User: Met13 catches my eye in this target, nucleoid-associated protein G3M56_009960 from Bacteria, because so many other methionines surround it. I have the target chain, which may be one domain of the protein, and an 83-residue minibinder to improve.
Target: MNIAKMMKQAQQMQKQMGEMQEKLAAEQVEASVGGGKVTVTATGGGDVVAIKIDKSVVDPEDTEFLEDLILSGVQAAISKGRERAEGEMKKITGGMGLPGMGF
Starting binder: LYERFERVLERLADKDPELAREAEKTIRRLFRYIRIFERRFRRYRRFGDRDDDRHRRDGREFIRDIRRFISIFIDEIQDYINQ

Here is the predicted structure of the unmutated complex.
């Protein structure tokens, strides 16, 4: 492979990774747990940006239940963002045809 | 890999300054994206659903593939310098 062709491939990969980063940072995903009582919003980039809690699950004498719901909601929201990111990764590496990467 | 890139880039600049400028710009941006995605994958692992090891491996494979591409590109630059 000559250097001019490799340069074009590198520039194309760089552009695609930049587009992926922008897309994932802008997209939001939601996960609801506890029958909808806790909703967590995250980005495709894995940033948690909002948590909404229904007052019916807030009990000052039982904070462990709420803590478990929040943790579950955060994990679910981040996992949804990860799924979005994995789809974009396949487009970048699966479309490049790089020697040794696809064997 | 980054240290090898810098040494090869210095030699490329002596032979072909314009190509060295373009290679530097492009590869430094690729390294920047690798760091961004590495942090993102760490976050997924720490705070995401831990029951699915497949997602963890996919992120590592993606970073590995990009690093391998950079390594191959540096090899081509080095061959060009030696011509």
What does the binder meet around Met13?

Expert: It meets an oily stripe. The target's Met6, Ala10, Met13 and Met17 follow one another along a helix, and the binder's Leu30, Ile66 and Phe69 rest on Met13. Nearby are a glycine loop, Gly44 to Gly46, ending in the charged Asp47, and another target helix carrying Ile78, Arg82, Glu86 and Met89. The binder covers all this with its second and third helices. Structures and binding effects alike are a prediction model's reasonable guesses; nothing here has been measured.

User: For the first trial, two mutations go in together, F47Y on the second helix and I66Y on the third. Could you let me know whether the pair is predicted to improve or spoil binding?

Expert: It is predicted to spoil it, by a wide margin, so the starting design remains the best design so far. Phe47 had rested on the target's Ile78, and Ile66 on Met13 and Met17. With both tyrosines the model can no longer place the binder with confidence, so there are no new contacts to read. Two polar hydroxyls brought to oily spots may be part of the reason, but the pair can't be separated.

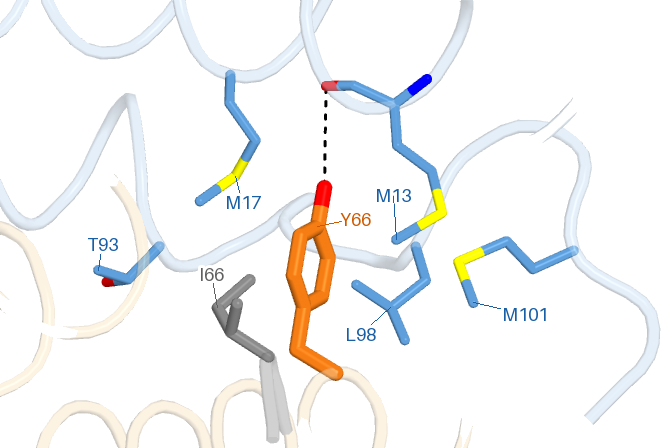
Close-up of I66Y near the target's Met13, Met17, Thr93, Leu98 and Met101, with the old side chain gray, the new one orange and the target's residues blue. Each close-up shows one of several predicted models, with close polar atoms joined by dashes; the discussion ignores those that don't recur across predictions.

User: Next, R29T on the second helix with F73Y on the third, again on the starting design. Would you expect them to loosen this binder's hold on the target?

Expert: No, the predicted hold is about unchanged, and the starting design stays in place. Thr29 still touches the target's Gln14, as Arg29 did. Tyr73 keeps Phe73's contacts with Met6, Met7 and Ala10 and adds Ile3. Tyrosine is still a large aromatic ring, which probably lets it cover the same surface.

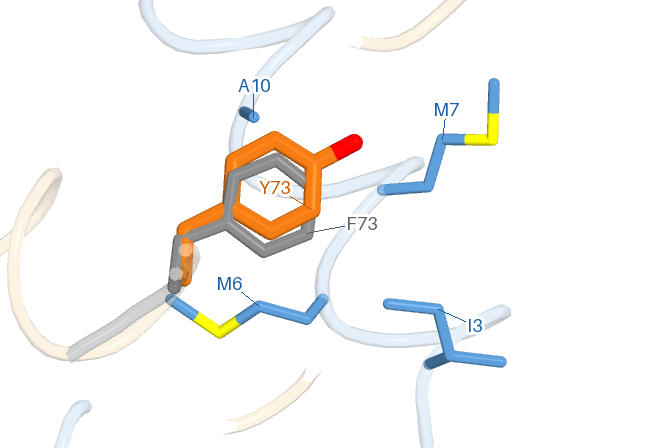
Close-up of F73Y beside the target's Ile3, Met6, Met7 and Ala10.

User: Then R43L, on the second helix facing the glycine loop, and F62Y, on the third. Does the pair leave predicted binding intact?

Expert: No, it is predicted to impair binding, and the pair is dropped. Arg43 had paired its charge with the target's Asp47 and lain on Gly46; Leu43 only grazes Gly46. Phe62 had covered Met17, Met89, Ile92 and Thr93, while Tyr62 keeps only Thr93. Leucine has no charge to offer Asp47, a likely cost, though the losses at position 62 could matter as much.

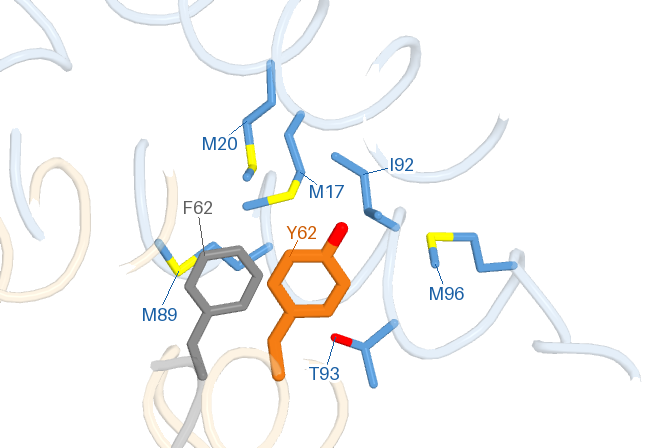
Close-up of F62Y near the target's Met17, Met20, Met89, Ile92, Thr93 and Met96.

User: What about E22R with L30I, both on the second helix? In predicted binding, is this variant an improvement or a regression over the best design so far?

Expert: Neither; it is predicted to perform on par, so the starting design is kept. Arg22 still touches the target's Met7, as Glu22 did, and gains a hydrogen bond to Gln11. Ile30 holds the same two residues as Leu30, Met13 and Gln14. Leucine and isoleucine are equally oily and alike in size, which fits the small effect.

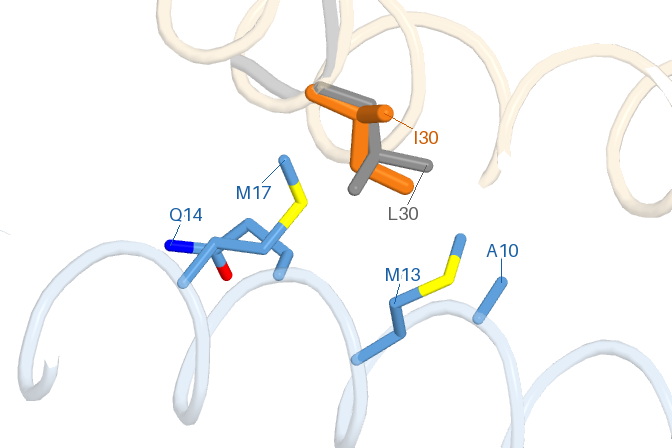
Close-up of L30I near the target's Ala10, Met13, Gln14 and Met17.

User: Now Y44F, by the glycine loop, and D65L, on the third helix. Do they tend to improve or spoil predicted binding?

Expert: They seem to do neither, so nothing is carried forward. Tyr44 had a hydrogen bond to the backbone of the target's Gly44 and lay on Gly45, Gly46, Arg82 and Ala85. Phe44 loses that bond but keeps the other contacts and adds Gly81. Asp65 had only grazed Thr93 and Met101; Leu65 reaches Phe103 instead. The ring's broad contact may make up for the missing hydroxyl.

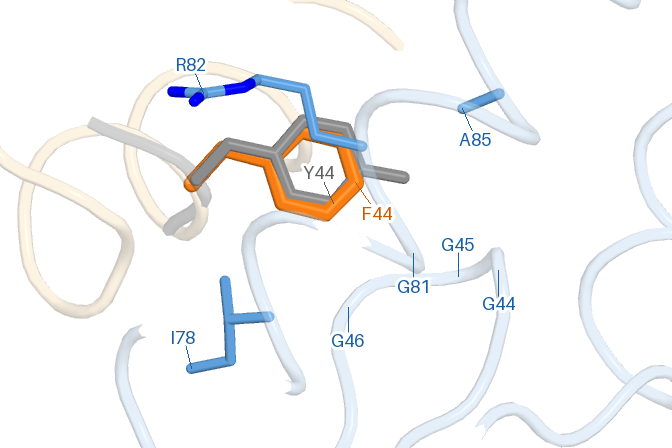
Close-up of Y44F among the target's Gly44, Gly45, Gly46, Ile78, Gly81, Arg82 and Ala85.

User: The next trial joins I34F, on the second helix, to H55Y, near the start of the third. Would you expect a looser hold?

Expert: Yes, the hold is expected to loosen, and both mutations are left out. Residue 34 only grazes the target's Met17 either way. His55 had touched Arg82 and Glu86 and hydrogen-bonded to Glu86; Tyr55 still touches both but loses the bond. Losing a polar partner for the acidic Glu86 may hurt, although Arg54 now forms a salt bridge with that same residue, so the cause stays open.

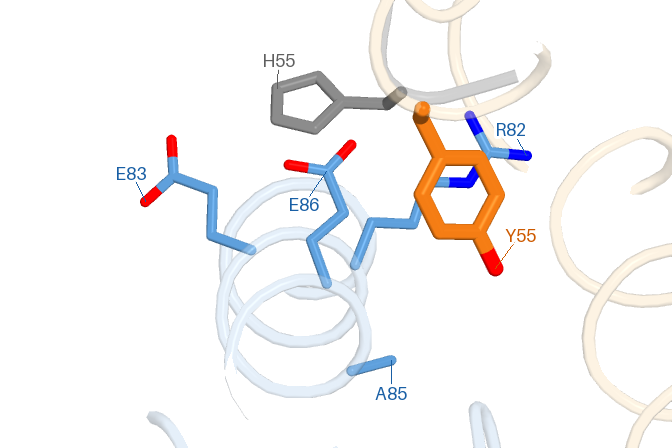
Close-up of H55Y near the target's Arg82, Glu83, Ala85 and Glu86.

User: And I66V with E76Q, both on the third helix: does that leave predicted binding intact?

Expert: Yes, essentially untouched, and the starting design stays the reference. Val66 rests on the target's Met13 and Met17 just as Ile66 did, and Gln76 keeps Glu76's contact with Met6. Valine is a slightly smaller oily side chain, so it plausibly suits the same spot.

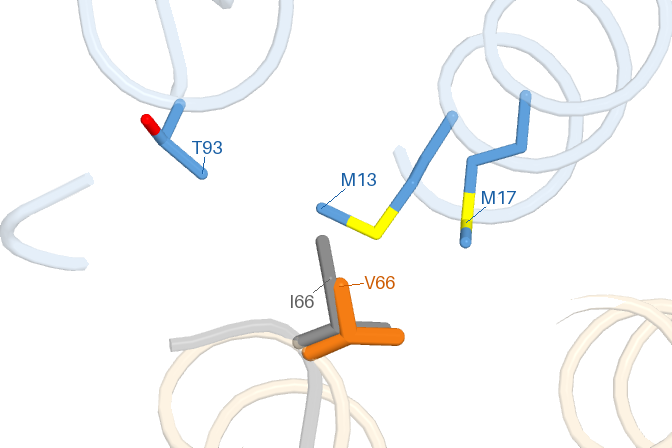
Close-up of I66V near the target's Met13, Met17 and Thr93.

User: Then R29Y, on the second helix, with F69W, on the third. Is that predicted to be an improvement or a regression?

Expert: A regression, by prediction, so the pair goes no further. Tyr29 still touches the target's Gln14. Trp69 keeps Phe69's contacts with Met6, Ala10 and Met13, adds Leu98, and hydrogen-bonds to Gln9. On paper that looks no poorer, so the contacts don't explain the drop. Tryptophan's extra bulk may strain the fit, but that is only a guess.

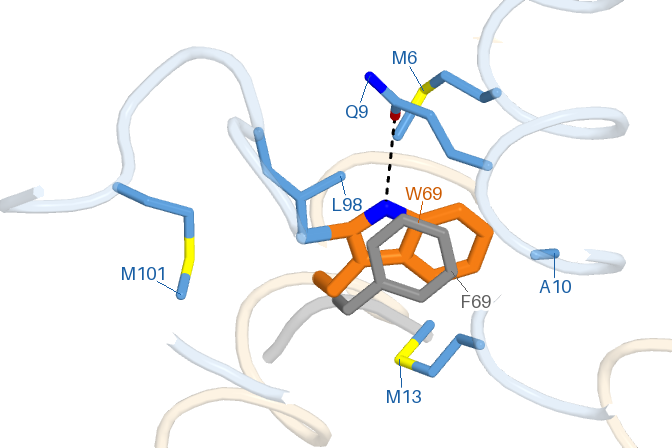
Close-up of F69W among the target's Met6, Gln9, Ala10, Met13, Leu98 and Met101.

User: Next come I36T, on the second helix, and I77V, late in the third. Could you say whether they tend to improve or spoil predicted binding?

Expert: Neither, it seems; the prediction is about level, and the starting design is retained. Residue 36 only skims the target's Gln21 before and after. Val77 rests on Ile3 as Ile77 did. One position hardly takes part and the other stays oily, which would explain the small effect.

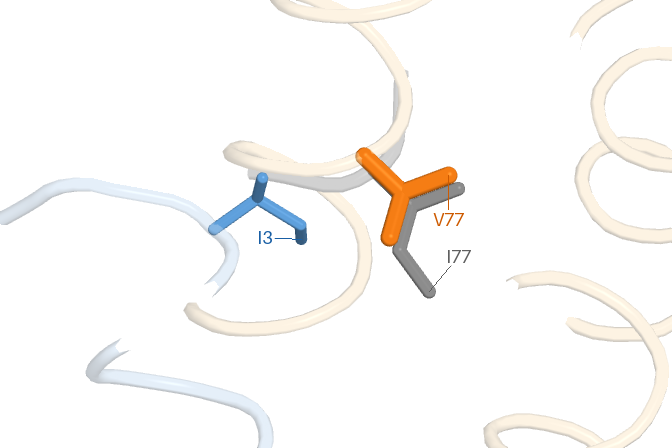
Close-up of I77V beside the target's Ile3.

User: Now F47L, on the second helix, with D65F, on the third. Would you expect this pair to loosen the hold?

Expert: No, it is predicted to tighten it, and both mutations are carried forward in a new best design so far. Leu47 still rests on the target's Ile78, as Phe47 did. At position 65, a side chain that only grazed Thr93 and Met101 becomes one lying on Met13, Thr93, Met96 and Leu98. Trading a charge for an oily ring among such residues is a likely source of the gain, though the two mutations weren't tried apart.

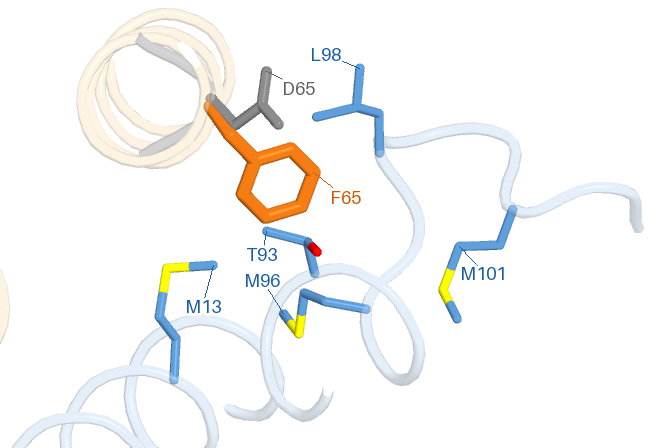
Close-up of D65F among the target's Met13, Thr93, Met96, Leu98 and Met101.

User: On that new design, F37H on the second helix is joined by F73Y on the third. Does predicted binding stay intact?

Expert: No, it is predicted to be badly impaired, so neither mutation is kept. Phe37 had covered the target's Met17, Met20 and Gln21; His37 touches only Met89. Tyr73 keeps Met6, Met7 and Ala10 but loses Ile3. F73Y came out level in its earlier pairing, so suspicion falls on F37H, where a more polar ring replaces an oily one beside methionines.

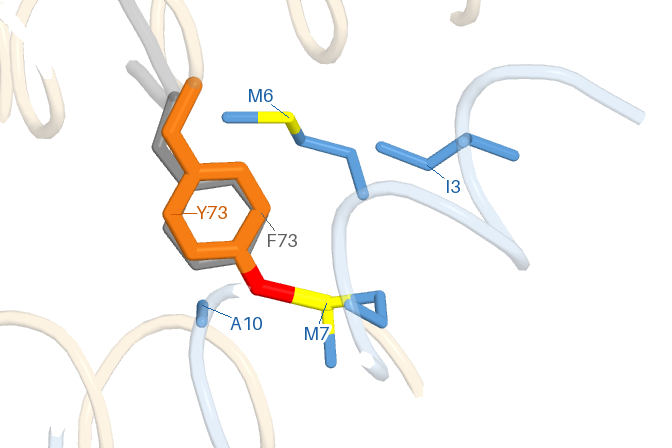
Close-up of F73Y beside the target's Ile3, Met6, Met7 and Ala10.

User: What of I66F and I77P, both on the third helix: improvement or regression, by prediction?

Expert: A regression, and a large one, so the best design so far stands. Ile66 had rested on the target's Met13 and Met17, while Ile77 only grazed Ile3. The model has no confidence in where the variant sits, so its contacts can't be compared. Proline tends to break helices, a likely cause here, but the bulkier Phe66 may contribute too.

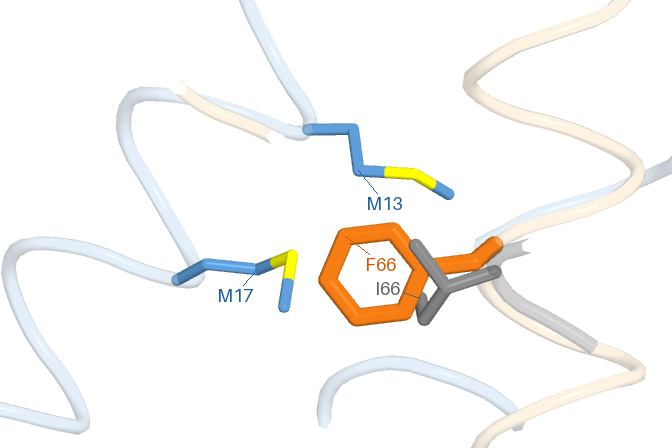
Close-up of I66F, the variant laid onto the earlier design's pose, with the target's Met13 and Met17.

User: The next trial pairs R40Y, on the second helix, with I66R, on the third. Does it tend to improve or spoil predicted binding?

Expert: It is predicted to spoil it severely, and both mutations are discarded. Tyr40 still lies on the target's Gly45, as Arg40 did. Arg66 makes no lasting contact where Ile66 had held Met13 and Met17, and Arg43 loses its salt bridge with Asp47. A charged side chain is a poor match for two methionines, so I66R may weigh most, though the pair isn't separated.

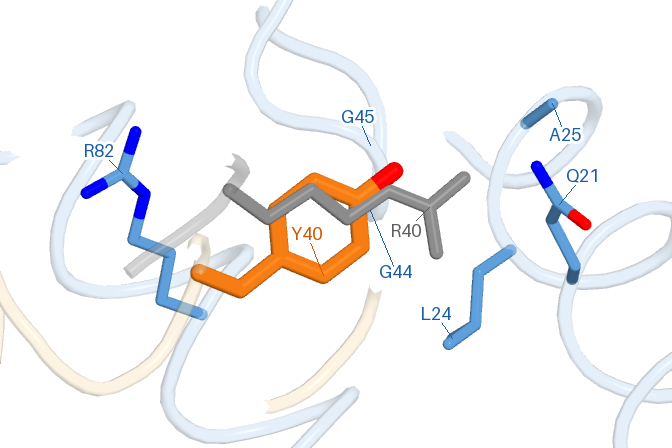
Close-up of R40Y near the target's Gln21, Leu24, Ala25, Gly44, Gly45 and Arg82.

User: Then L47D, on the second helix, and Y80F, near the end of the third. Would you expect the hold to loosen?

Expert: Yes, it is expected to loosen, so Leu47 and Tyr80 stay. Asp47 in the binder makes no lasting contact, whereas Leu47 had rested on the target's Ile78. Phe80 keeps Tyr80's contact with Ile3. The binder's Arg43 also lets go of the target's own Asp47. Putting a charge in place of an oily contact is the likelier problem.

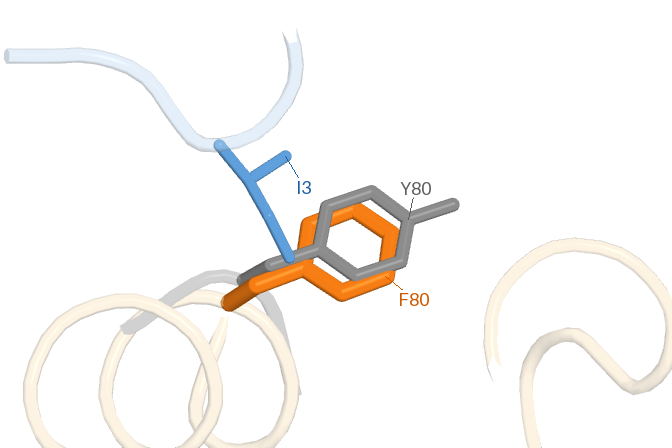
Close-up of Y80F beside the target's Ile3.

User: F41M and Y44F, both on the second helix, are next. Do they leave predicted binding intact?

Expert: Yes, about untouched, so the best design so far doesn't change. Phe41 had rested on the target's Met89; Met41 has no lasting contact, but the binder's Phe37 now reaches Met89. Phe44 loses the hydrogen bond to Gly44's backbone, keeps Gly46, Arg82 and Ala85, and adds Ile78 and Gly81. These gains may offset the losses.

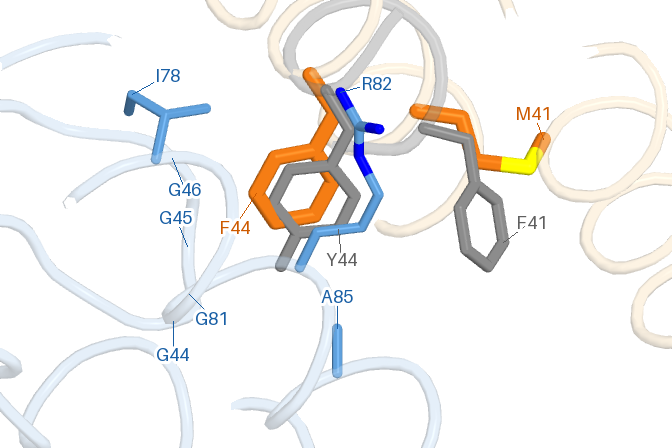
Close-up of Y44F and F41M with the target's Gly44, Gly45, Gly46, Ile78, Gly81, Arg82 and Ala85.

User: Now L30I returns, this time with R45N, also on the second helix. Is the variant predicted to be an improvement or a regression?

Expert: An improvement, by prediction, and both mutations join the best design so far. Ile30 keeps Leu30's contacts with the target's Met13 and Gln14 and adds Met17. Arg45 had no lasting contact; Asn45 grazes Arg82. Removing a positive charge near the positive Arg82 may help, but L30I was level in its earlier pairing, so the credit stays unsettled.

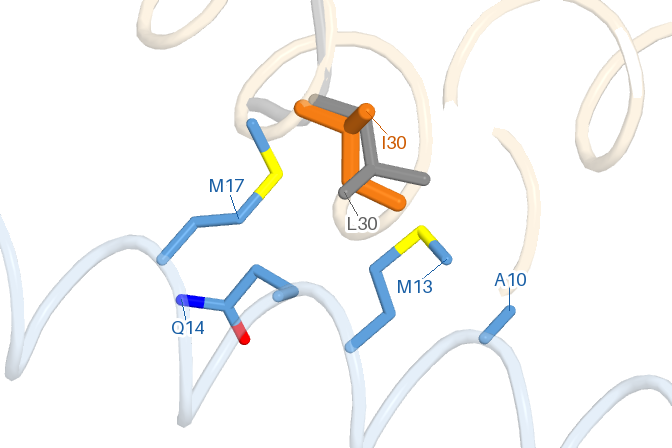
Close-up of L30I near the target's Ala10, Met13, Gln14 and Met17.

User: On top of that, F62Y comes back with E76R, both on the third helix. Does this pair tend to improve or spoil predicted binding?

Expert: It is predicted to spoil it, so neither is adopted. Phe62 had covered the target's Met89, Ile92 and Thr93; Tyr62 keeps Met89 and Thr93, loses Ile92 and touches Lys90. Arg76 keeps Met6 and adds Met1. Tyrosine's hydroxyl may suit this oily patch poorly: F62Y has now been in two weakened pairs, though never alone.

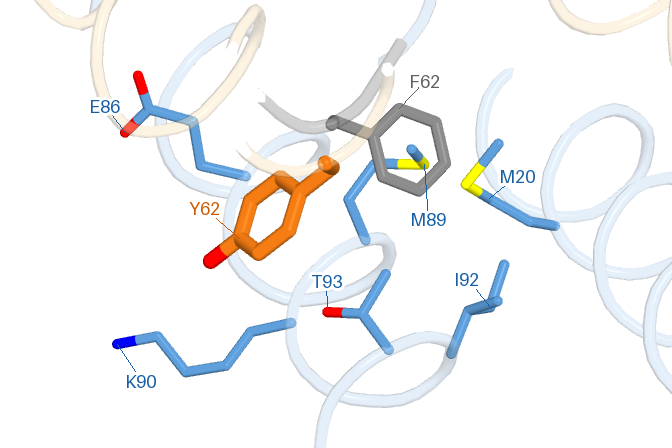
Close-up of F62Y among the target's Met20, Glu86, Met89, Lys90, Ile92 and Thr93.

User: Next, L47W on the second helix and F69M on the third. Would you expect a looser hold?

Expert: No, the predicted hold is about the same, and the best design so far is kept. Trp47 still rests on the target's Ile78. Met69 keeps Met13 and gains Met101 but gives up Met6, Gln9 and Ala10. Both replacements are largely oily, which may be why the design tolerates them.

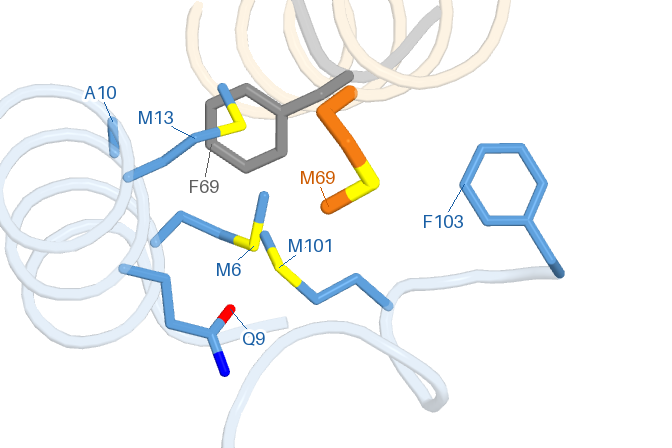
Close-up of F69M among the target's Met6, Gln9, Ala10, Met13, Met101 and Phe103.

User: And Y33L, on the second helix, with G59Q, on the third: is predicted binding left intact?

Expert: Yes, and it is predicted to improve, so both mutations are carried forward. Leu33 holds the same target residues as Tyr33: Met17, Gly18 and Gln21. Gly59 had grazed Met89; Gln59 grazes Arg82 as well. Elsewhere, the binder's Asn45 now hydrogen-bonds to Arg82 and Arg54 forms a salt bridge with Glu86. Glycine is a weak helix former, so Gln59 may steady the third helix, but the pair shares the credit.

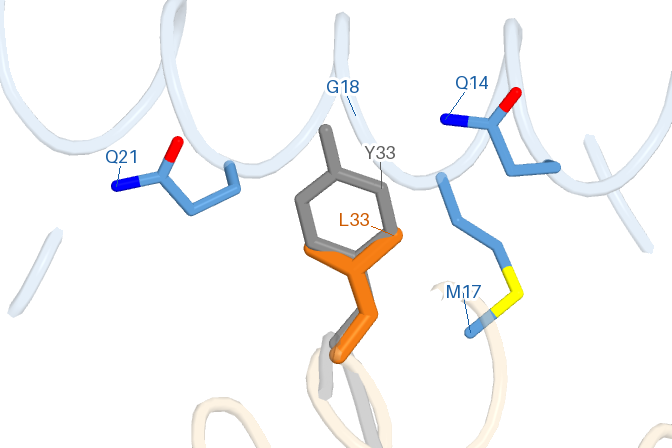
Close-up of Y33L near the target's Gln14, Met17, Gly18 and Gln21.

User: Which design stands as the overall best?

Expert: The one from that last trial, predicted to be far better than the start. It carries Y33L, L30I, R45N, F47L, G59Q and D65F.
Final binder: LYERFERVLERLADKDPELAREAEKTIRRIFRLIRIFERRFRRYNRLGDRDDDRHRRDQREFIRFIRRFISIFIDEIQDYINQ

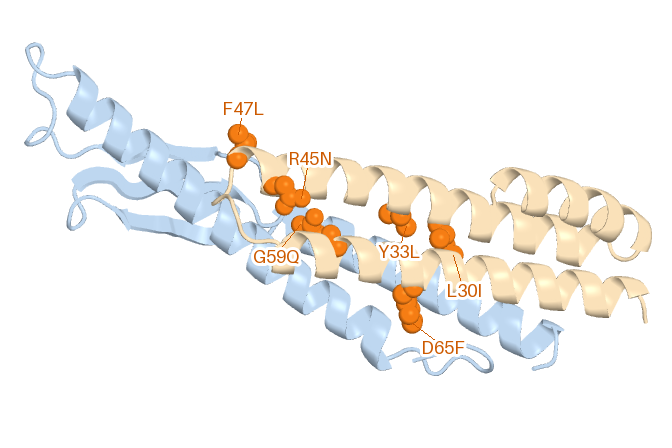
The whole final complex, with the target pale blue, the binder pale orange and the side chains that differ from the start shown as orange spheres.

User: So what does this target want from a binder?

Expert: The predictions favor an oily core with a few well-placed charges. At binder position 66, against Met13 and Met17, they favor a compact isoleucine or valine; tyrosine, phenylalanine and arginine each appeared in a pair that failed badly. Phenylalanine looks best at 62 and 37, where tyrosine and histidine, respectively, came with losses. Position 65 does well with phenylalanine, in reach of Met13, Thr93 and Met96. At 69, phenylalanine or methionine seems fine, while tryptophan came in a weaker pair.

Leucine at 33 and isoleucine at 30 belong to improved pairs, so their own shares are uncertain. Position 47 accepts leucine or tryptophan against Ile78, but aspartate there came with a loss. Around the glycine loop, keeping Arg43 opposite the target's Asp47 is favored, and the ring at 44 seems to matter more than its hydroxyl. His55 is worth keeping near Glu86, though its one replacement was never tested alone.

What the predictions advise against is polar or charged groups facing the methionines, extra bulk at 66, and proline within the third helix. The edges are more forgiving: changes at 22, 29, 36 and 77 appeared in pairs that held level.